Antibody Fv designs against a DUF4144 domain-containing protein

The binder, an antibody Fv, covered a surface of helices and loops near the C-terminus of a DUF4144 domain-containing protein from Thaumasiovibrio subtropicus. All structures and binding outcomes here were computed, and none was measured.

Target: MIGTPQWPCILKLEGDDELLYLHDAQTFVDECKALMTTAGDRVIDSMGQSYSIDLNGEDTPILSPLKTVYTAYQLSQLIQAHEFSKAQVCLTKIQFAAVADAIAALAFSE

Starting Fv: VH: EVKLQESGPSLVKPSQTLSLTCSVTGDSSRIKFWSWIRQFPGNRLEYMGFVFVGMSPDYNPSLKSRISITRDTSKNQYYLDLNSVTTEDTAVYYCANGGFAYWGQGTTVTVSS VL: DIELTQSPATLSVTPGNSVSISCRASQSLYHEKYGNGLFWYQQKSHESPRLLIKYASTLASGIPSRFSGSGSGTDFTLSINSVETEDLAVYFCQQITEEGITFGGGTKLEIK

Structure prediction before any mutation:
Amino acid sequence: MIGTPQWPCILKLEGDDELLYLHDAQTFVDECKALMTTAGDRVIDSMGQSYSIDLNGEDTPILSPLKTVYTAYQLSQLIQAHEFSKAQVCLTKIQFAAVADAIAALAFSE
Amino acid sequence: EVKLQESGPSLVKPSQTLSLTCSVTGDSSRIKFWSWIRQFPGNRLEYMGFVFVGMSPDYNPSLKSRISITRDTSKNQYYLDLNSVTTEDTAVYYCANGGFAYWGQGTTVTVSS
Amino acid sequence: DIELTQSPATLSVTPGNSVSISCRASQSLYHEKYGNGLFWYQQKSHESPRLLIKYASTLASGIPSRFSGSGSGTDFTLSINSVETEDLAVYFCQQITEEGITFGGGTKLEIK
């Protein structure tokens, strides 16, 4: 089943606490061309649905839905780890009411 | 380098609303994490609240009924409103970012009739 | 809220000697991912606070190595090795945890 994620999404690379913001499907495709992804990498959409990335051949990358659906609390922990990897301080008070809010916060990275 | 500047009235009458602005300048001015702290006569520091991009503000429970923290991202400005002030709200007010890593120079507010 | 108790409230020291300032929390500040949410600040007269130590023991950028922090859980110490006259200030501890954000009452360091 080919997933249709709810944009924006985040890209979580396995072993890396820094998260990448994916505004739309084109951004996802562009990032996949720029990065060497692995089987452990995940896309998480604005509803918390997680996806695996399949780059078979030279075709456009495919997102396949996984069982895991992230809660706002779990996304808050991912944002905390992201901020810890880039900056100091105040991490455990970062809490979001919705997954979409946490993902939107990454648009302000940089 | 990031610079923070608090601004607002230096004198407020009891029962009024204290309104302060924190302005941000500098090359790295895209600030995600913002806080307000005050310092009373006698040096005691009190956390007032913070806002992180995408979340509702967090407030010190002791102030929650009277405080509002808002932002205008287009102006890189952050605002503090404290309602129904009394003489016990006389303090130096600071804004800070980076999880309290960078503090403004502070603005003194006296609440007096 | 987590109370932070600093001791002593005031201390005097001759330049070149070392000092230690205590901060005790009413409950543990330890987080299994990020360590102890305890921070130290220096505030000189007529200035805003300046961050010295992050997460109990990590020296903040630009801070001289004569400053150090130690401790875990509920008991924390700021140490100043070989105090200099410029170290005249009030020192505050601060905790940041899911319970809240609070400051210690401050320790005034006087230089003789």

Numbering runs sequentially along each chain rather than by an antibody scheme. Binder residues are marked heavy or light, and unmarked residues belong to the target. Each design was compared with the template, the best sequence up to that point.

Design 1. In silico, heavy K32F with light Y34A lowered affinity for the target. Heavy Lys32 had formed a salt bridge with Glu83 and lain against Phe108. Light Tyr34 had packed against Gln80, Phe84, Leu91 and Thr92 and hydrogen-bonded to the Ala81 backbone. No reliable pose emerged, and losing either the charge or the ring could have been responsible. Both changes were dropped.

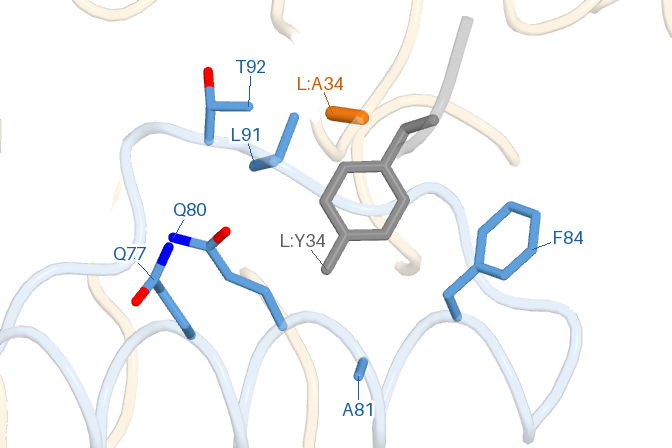
Light Y34A near target Gln80, Ala81 and Phe84, with the old side chain gray, the new one orange and target residues blue. Dashes in these pictures mark polar contacts in a single prediction; the text goes by what most predictions agree on, which may be fewer bonds.

Design 2. With heavy V53P, predicted recognition of the target improved. The proline, in CDR-H2, touched Ala105 and Phe108 just as valine had, while heavy Arg30 lost Phe108 and light Phe39 lost Val89. The contacts did not explain the gain, though proline may have stiffened the loop in a useful shape. This became the template.

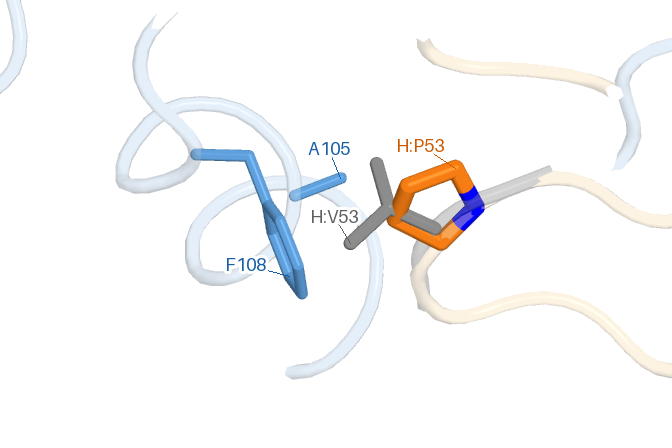
Heavy V53P beside target Ala105 and Phe108.

Design 3. Heavy S29R, light Y34W and light I96W: modelled binding deteriorated sharply. Heavy Ser29 had only grazed Ser109, but light Tyr34 had sat against Phe84, Cys90 and Thr92, and light Ile96 against Leu91. The complex could not be modelled with confidence. Three larger side chains may have crowded the interface, and none was kept.

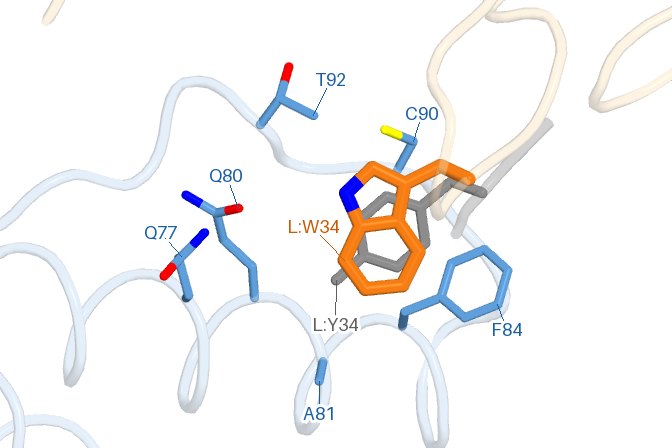
Light Y34W near target Phe84, Cys90 and Thr92.

Design 4. In silico, light E98D left affinity about the same. The shorter acid in CDR-L3 gave up packing against Thr92 but kept its backbone hydrogen bond to that residue, suggesting that side-chain length mattered little. The template stayed.

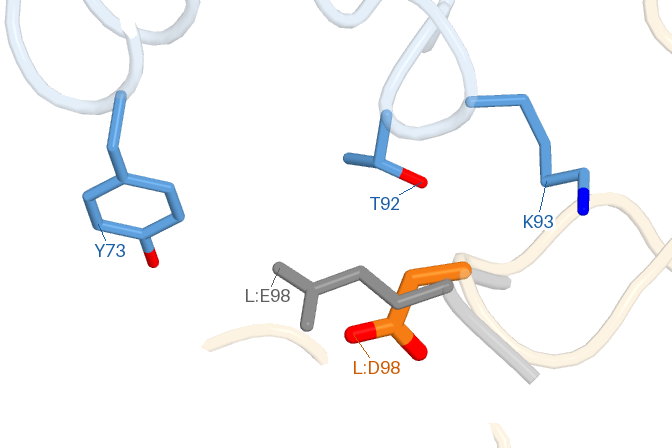
Light E98D near target Tyr73, Thr92 and Lys93.

Design 5. When heavy F52L and M55D were made, predicted recognition fell steeply. Heavy Phe52 had contacted Ile79, Glu83, Ile94 and Phe96, with heavy Met55 also covering the last two. No dependable pose remained. A smaller side chain and a new charge probably suited this largely hydrophobic patch poorly, though their effects were not separated. Both were discarded.

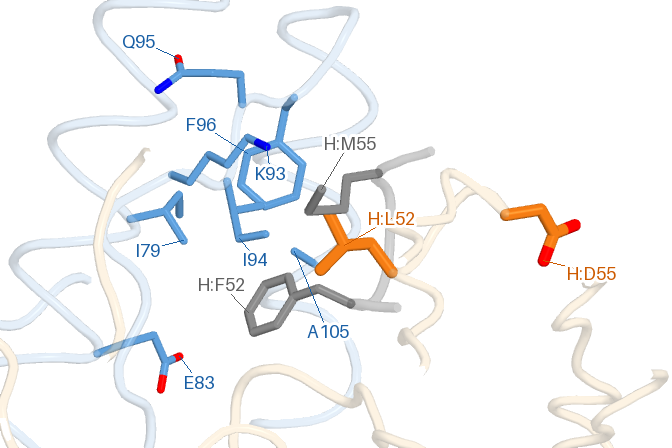
Heavy F52L and M55D near target Ile79, Glu83, Ile94 and Phe96.

Design 6. Heavy G98L: computed binding improved over the template. The CDR-H3 glycine had made no steady contact, whereas leucine brushed Val89 and Leu91, and heavy Phe100 gained Ala87. With so little direct contact, the benefit may have come from settling the loop against these nonpolar residues. The change was carried forward.

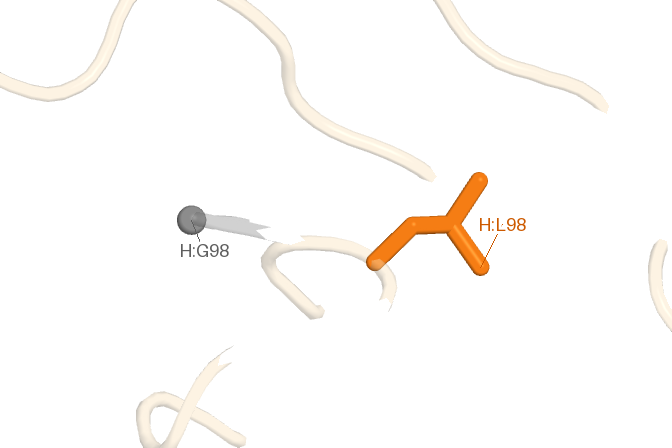
Heavy G98L, with the old binder laid onto the new pose and no target residue close enough to draw.

Design 7. In silico, heavy F100Y made little difference to affinity. Either ring rested on Ala87 and Val89, and although heavy Lys32 gained a hydrogen bond to Ser109, the added hydroxyl brought no evident advantage. It was not adopted here.

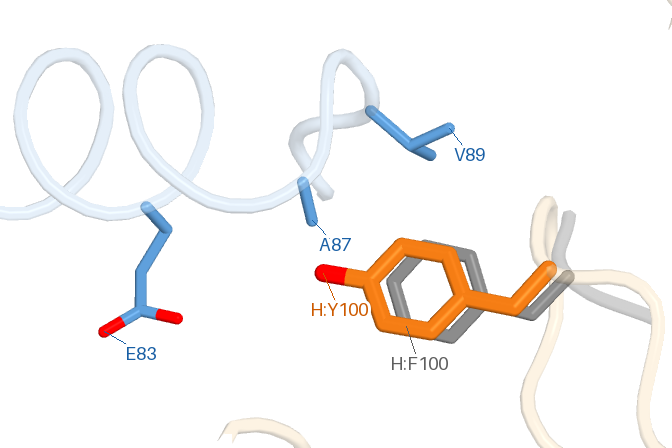
Heavy F100Y near target Glu83, Ala87 and Val89.

Design 8. With light Y34D, predicted recognition deteriorated greatly. The CDR-L1 tyrosine had packed against Gln80, Phe84, Cys90 and Thr92 and bonded to the Ala81 backbone, while aspartate yielded no trustworthy pose. A short, charged side chain presumably could not replace the ring's broad contact. The template stayed.

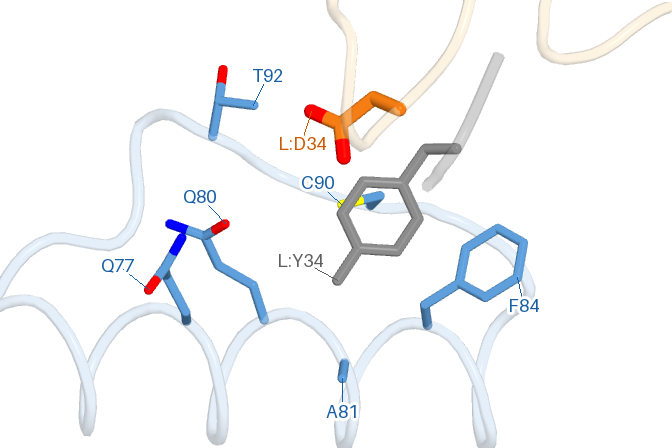
Light Y34D near target Gln80, Phe84, Cys90 and Thr92.

Design 9. Light Y34F: modelled binding held steady. Phenylalanine lost the hydrogen bond but packed against Ala81 and all four of tyrosine's other partners. Taken with design 8, this suggested that the ring mattered more than the hydroxyl. Tyrosine was retained.

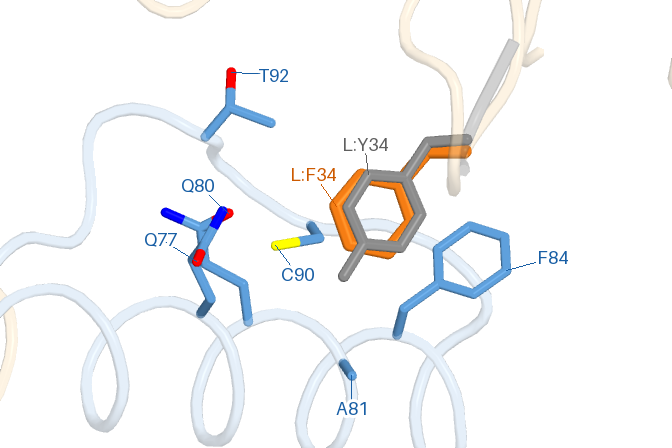
Light Y34F near target Gln80, Ala81, Phe84, Cys90 and Thr92.

Design 10. In silico, heavy G99Y and F100Y with light G37Q raised affinity. Heavy Gly99 had scarcely reached Val89, but tyrosine spread across Glu83, Ala87, Val89, Cys90 and Leu91. Light Gln37 hydrogen-bonded to Thr92, where glycine had made no steady contact. Heavy Tyr100 kept Ala87 but not Val89, and heavy Lys32 stopped packing against Glu83. Since heavy F100Y alone had been neutral, filling the two glycine sites was the likelier source of the gain. All three changes entered the template.

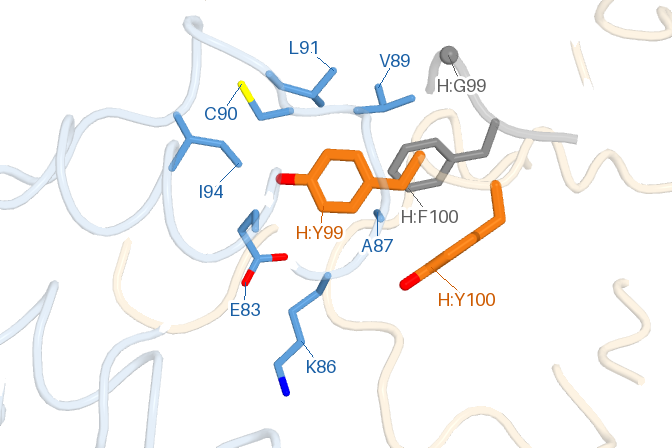
Heavy G99Y and F100Y near target Glu83, Ala87, Val89 and Leu91, with the old binder laid onto the new pose.

Design 11. When heavy P53L and light K33L were made, predicted recognition dropped sharply. Heavy Leu53 held Phe108 but lost Ala105, and light Leu33 gave up the lysine's salt bridge with Asp17 without finding another partner. Losing the ion pair, the proline's rigidity or both could have accounted for this. Neither change was kept.

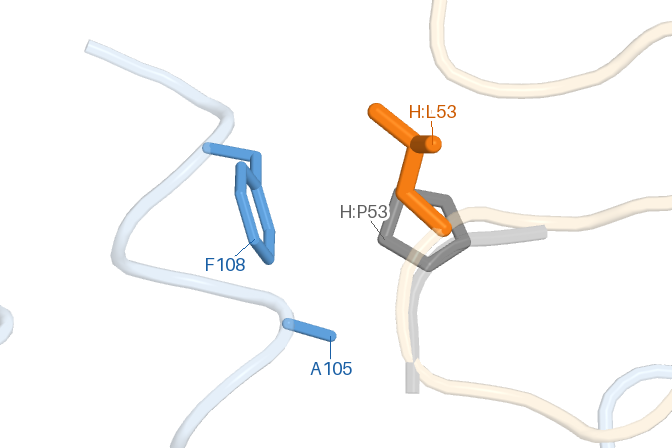
Heavy P53L beside target Ala105 and Phe108.

Design 12. Heavy Y99G and light Q37L: computed binding deteriorated. The broad contact of heavy Tyr99 shrank to a faint touch on Val89, and light Leu37 could not reproduce the hydrogen bond to Thr92. New packing by heavy Leu98 on Leu91 and light Ile101 on Lys93 apparently did not compensate. The template stayed.

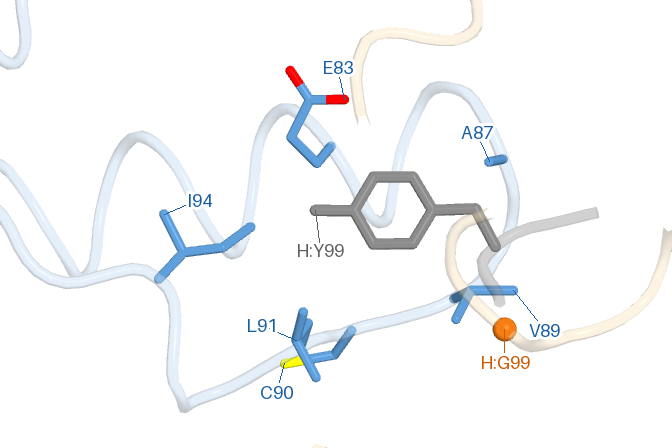
Heavy Y99G near target Glu83, Ala87, Val89 and Leu91.

Design 13. In silico, heavy F33T and Y99G with light Y30L lowered affinity. Heavy Phe33 had packed against Leu91, which threonine hardly reached, and heavy Gly99 again left the tyrosine's site mostly bare. Light position 30 had no steady contact before or after. Stripping two rings from around Leu91 was a plausible cause, and the design was set aside.

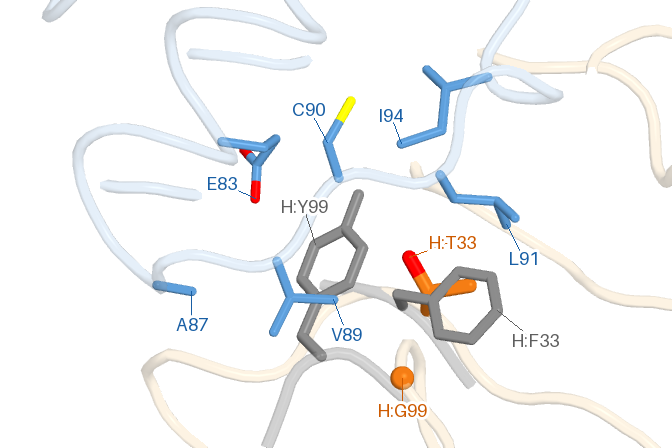
Heavy Y99G and F33T near target Val89, Leu91 and Ile94.

Design 14. With heavy R30K and light G100N, predicted recognition improved. Heavy Arg30 had sat close to the like-charged Lys86, whereas the lysine lightly touched Glu110. Light position 100 only skimmed Lys93 in either form, but light His31 gained packing on Thr92 and light Ile101 on Lys93. Reduced repulsion or a subtle shift of CDR-L3 may have helped. Both changes were carried forward.

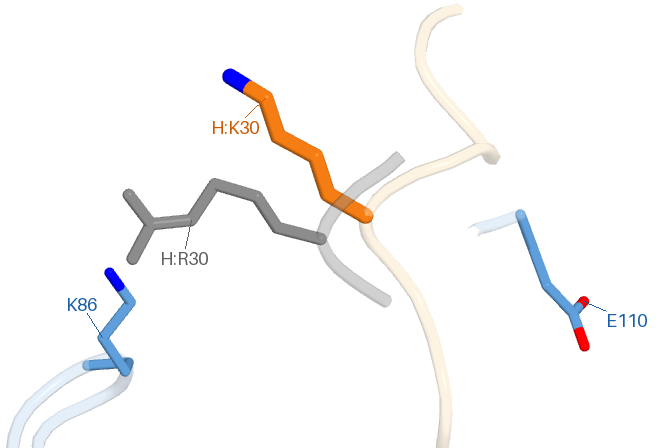
Heavy R30K near target Lys86 and Glu110.

Design 15. Heavy F52V, heavy Y99Q and light T97Q: modelled binding deteriorated greatly. Heavy Val52 lost all steady contact with Ile79, Glu83, Ile94 and Phe96. Heavy Gln99 lost Ala87 but, like tyrosine, hydrogen-bonded to Glu83 and packed against Val89 and Leu91. Light position 97 stayed peripheral, while light Gln37 lost its bond to Thr92. The vacated heavy Phe52 site was the likeliest cause, though it was not tested alone. The template stayed.

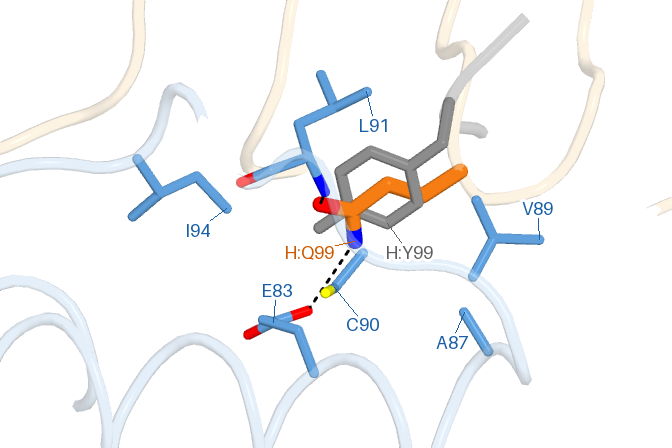
Heavy Y99Q near target Glu83, Ala87, Val89 and Leu91.

Design 14 was the best overall, with a confidently modelled interface and predicted binding far better than the starting Fv's. It carried heavy R30K, V53P, G98L, G99Y and F100Y, and light G37Q and G100N.

Final Fv: VH: EVKLQESGPSLVKPSQTLSLTCSVTGDSSKIKFWSWIRQFPGNRLEYMGFVFPGMSPDYNPSLKSRISITRDTSKNQYYLDLNSVTTEDTAVYYCANLYYAYWGQGTTVTVSS VL: DIELTQSPATLSVTPGNSVSISCRASQSLYHEKYGNQLFWYQQKSHESPRLLIKYASTLASGIPSRFSGSGSGTDFTLSINSVETEDLAVYFCQQITEENITFGGGTKLEIK

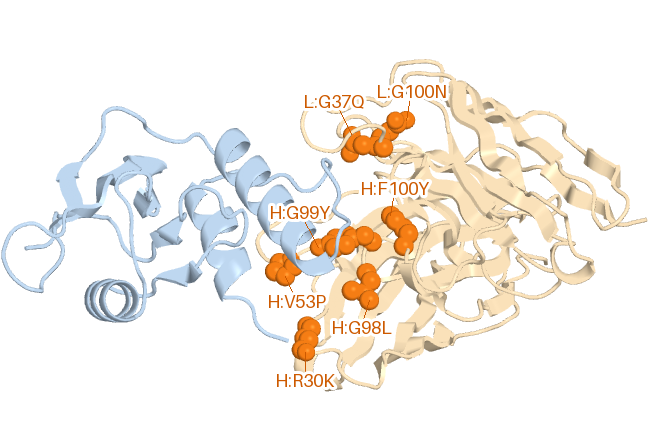
The final complex, with the target pale blue, the binder pale orange and side chains differing from the start as orange spheres.

The predictions favored aromatic rings at three sites: heavy Phe52, backed by heavy Met55, over Ile79, Ile94 and Phe96; heavy Tyr99 across Glu83, Ala87, Val89 and Leu91; and tyrosine or phenylalanine at light 34 against Gln80 and Phe84. Proline at heavy 53 and leucine at heavy 98 each helped alone. The best model also paired heavy Lys32 with Glu83, heavy Asp58 with Lys93, light Lys33 with Asp17 and light Gln37 with Thr92, while light 98 and heavy 100 tolerated conservative swaps. The predictions argued against an acid at light 34 and, on the less direct evidence of combined changes, against shrinking the rings, charging the hydrophobic patch, breaking salt bridges or adding bulk at several sites at once.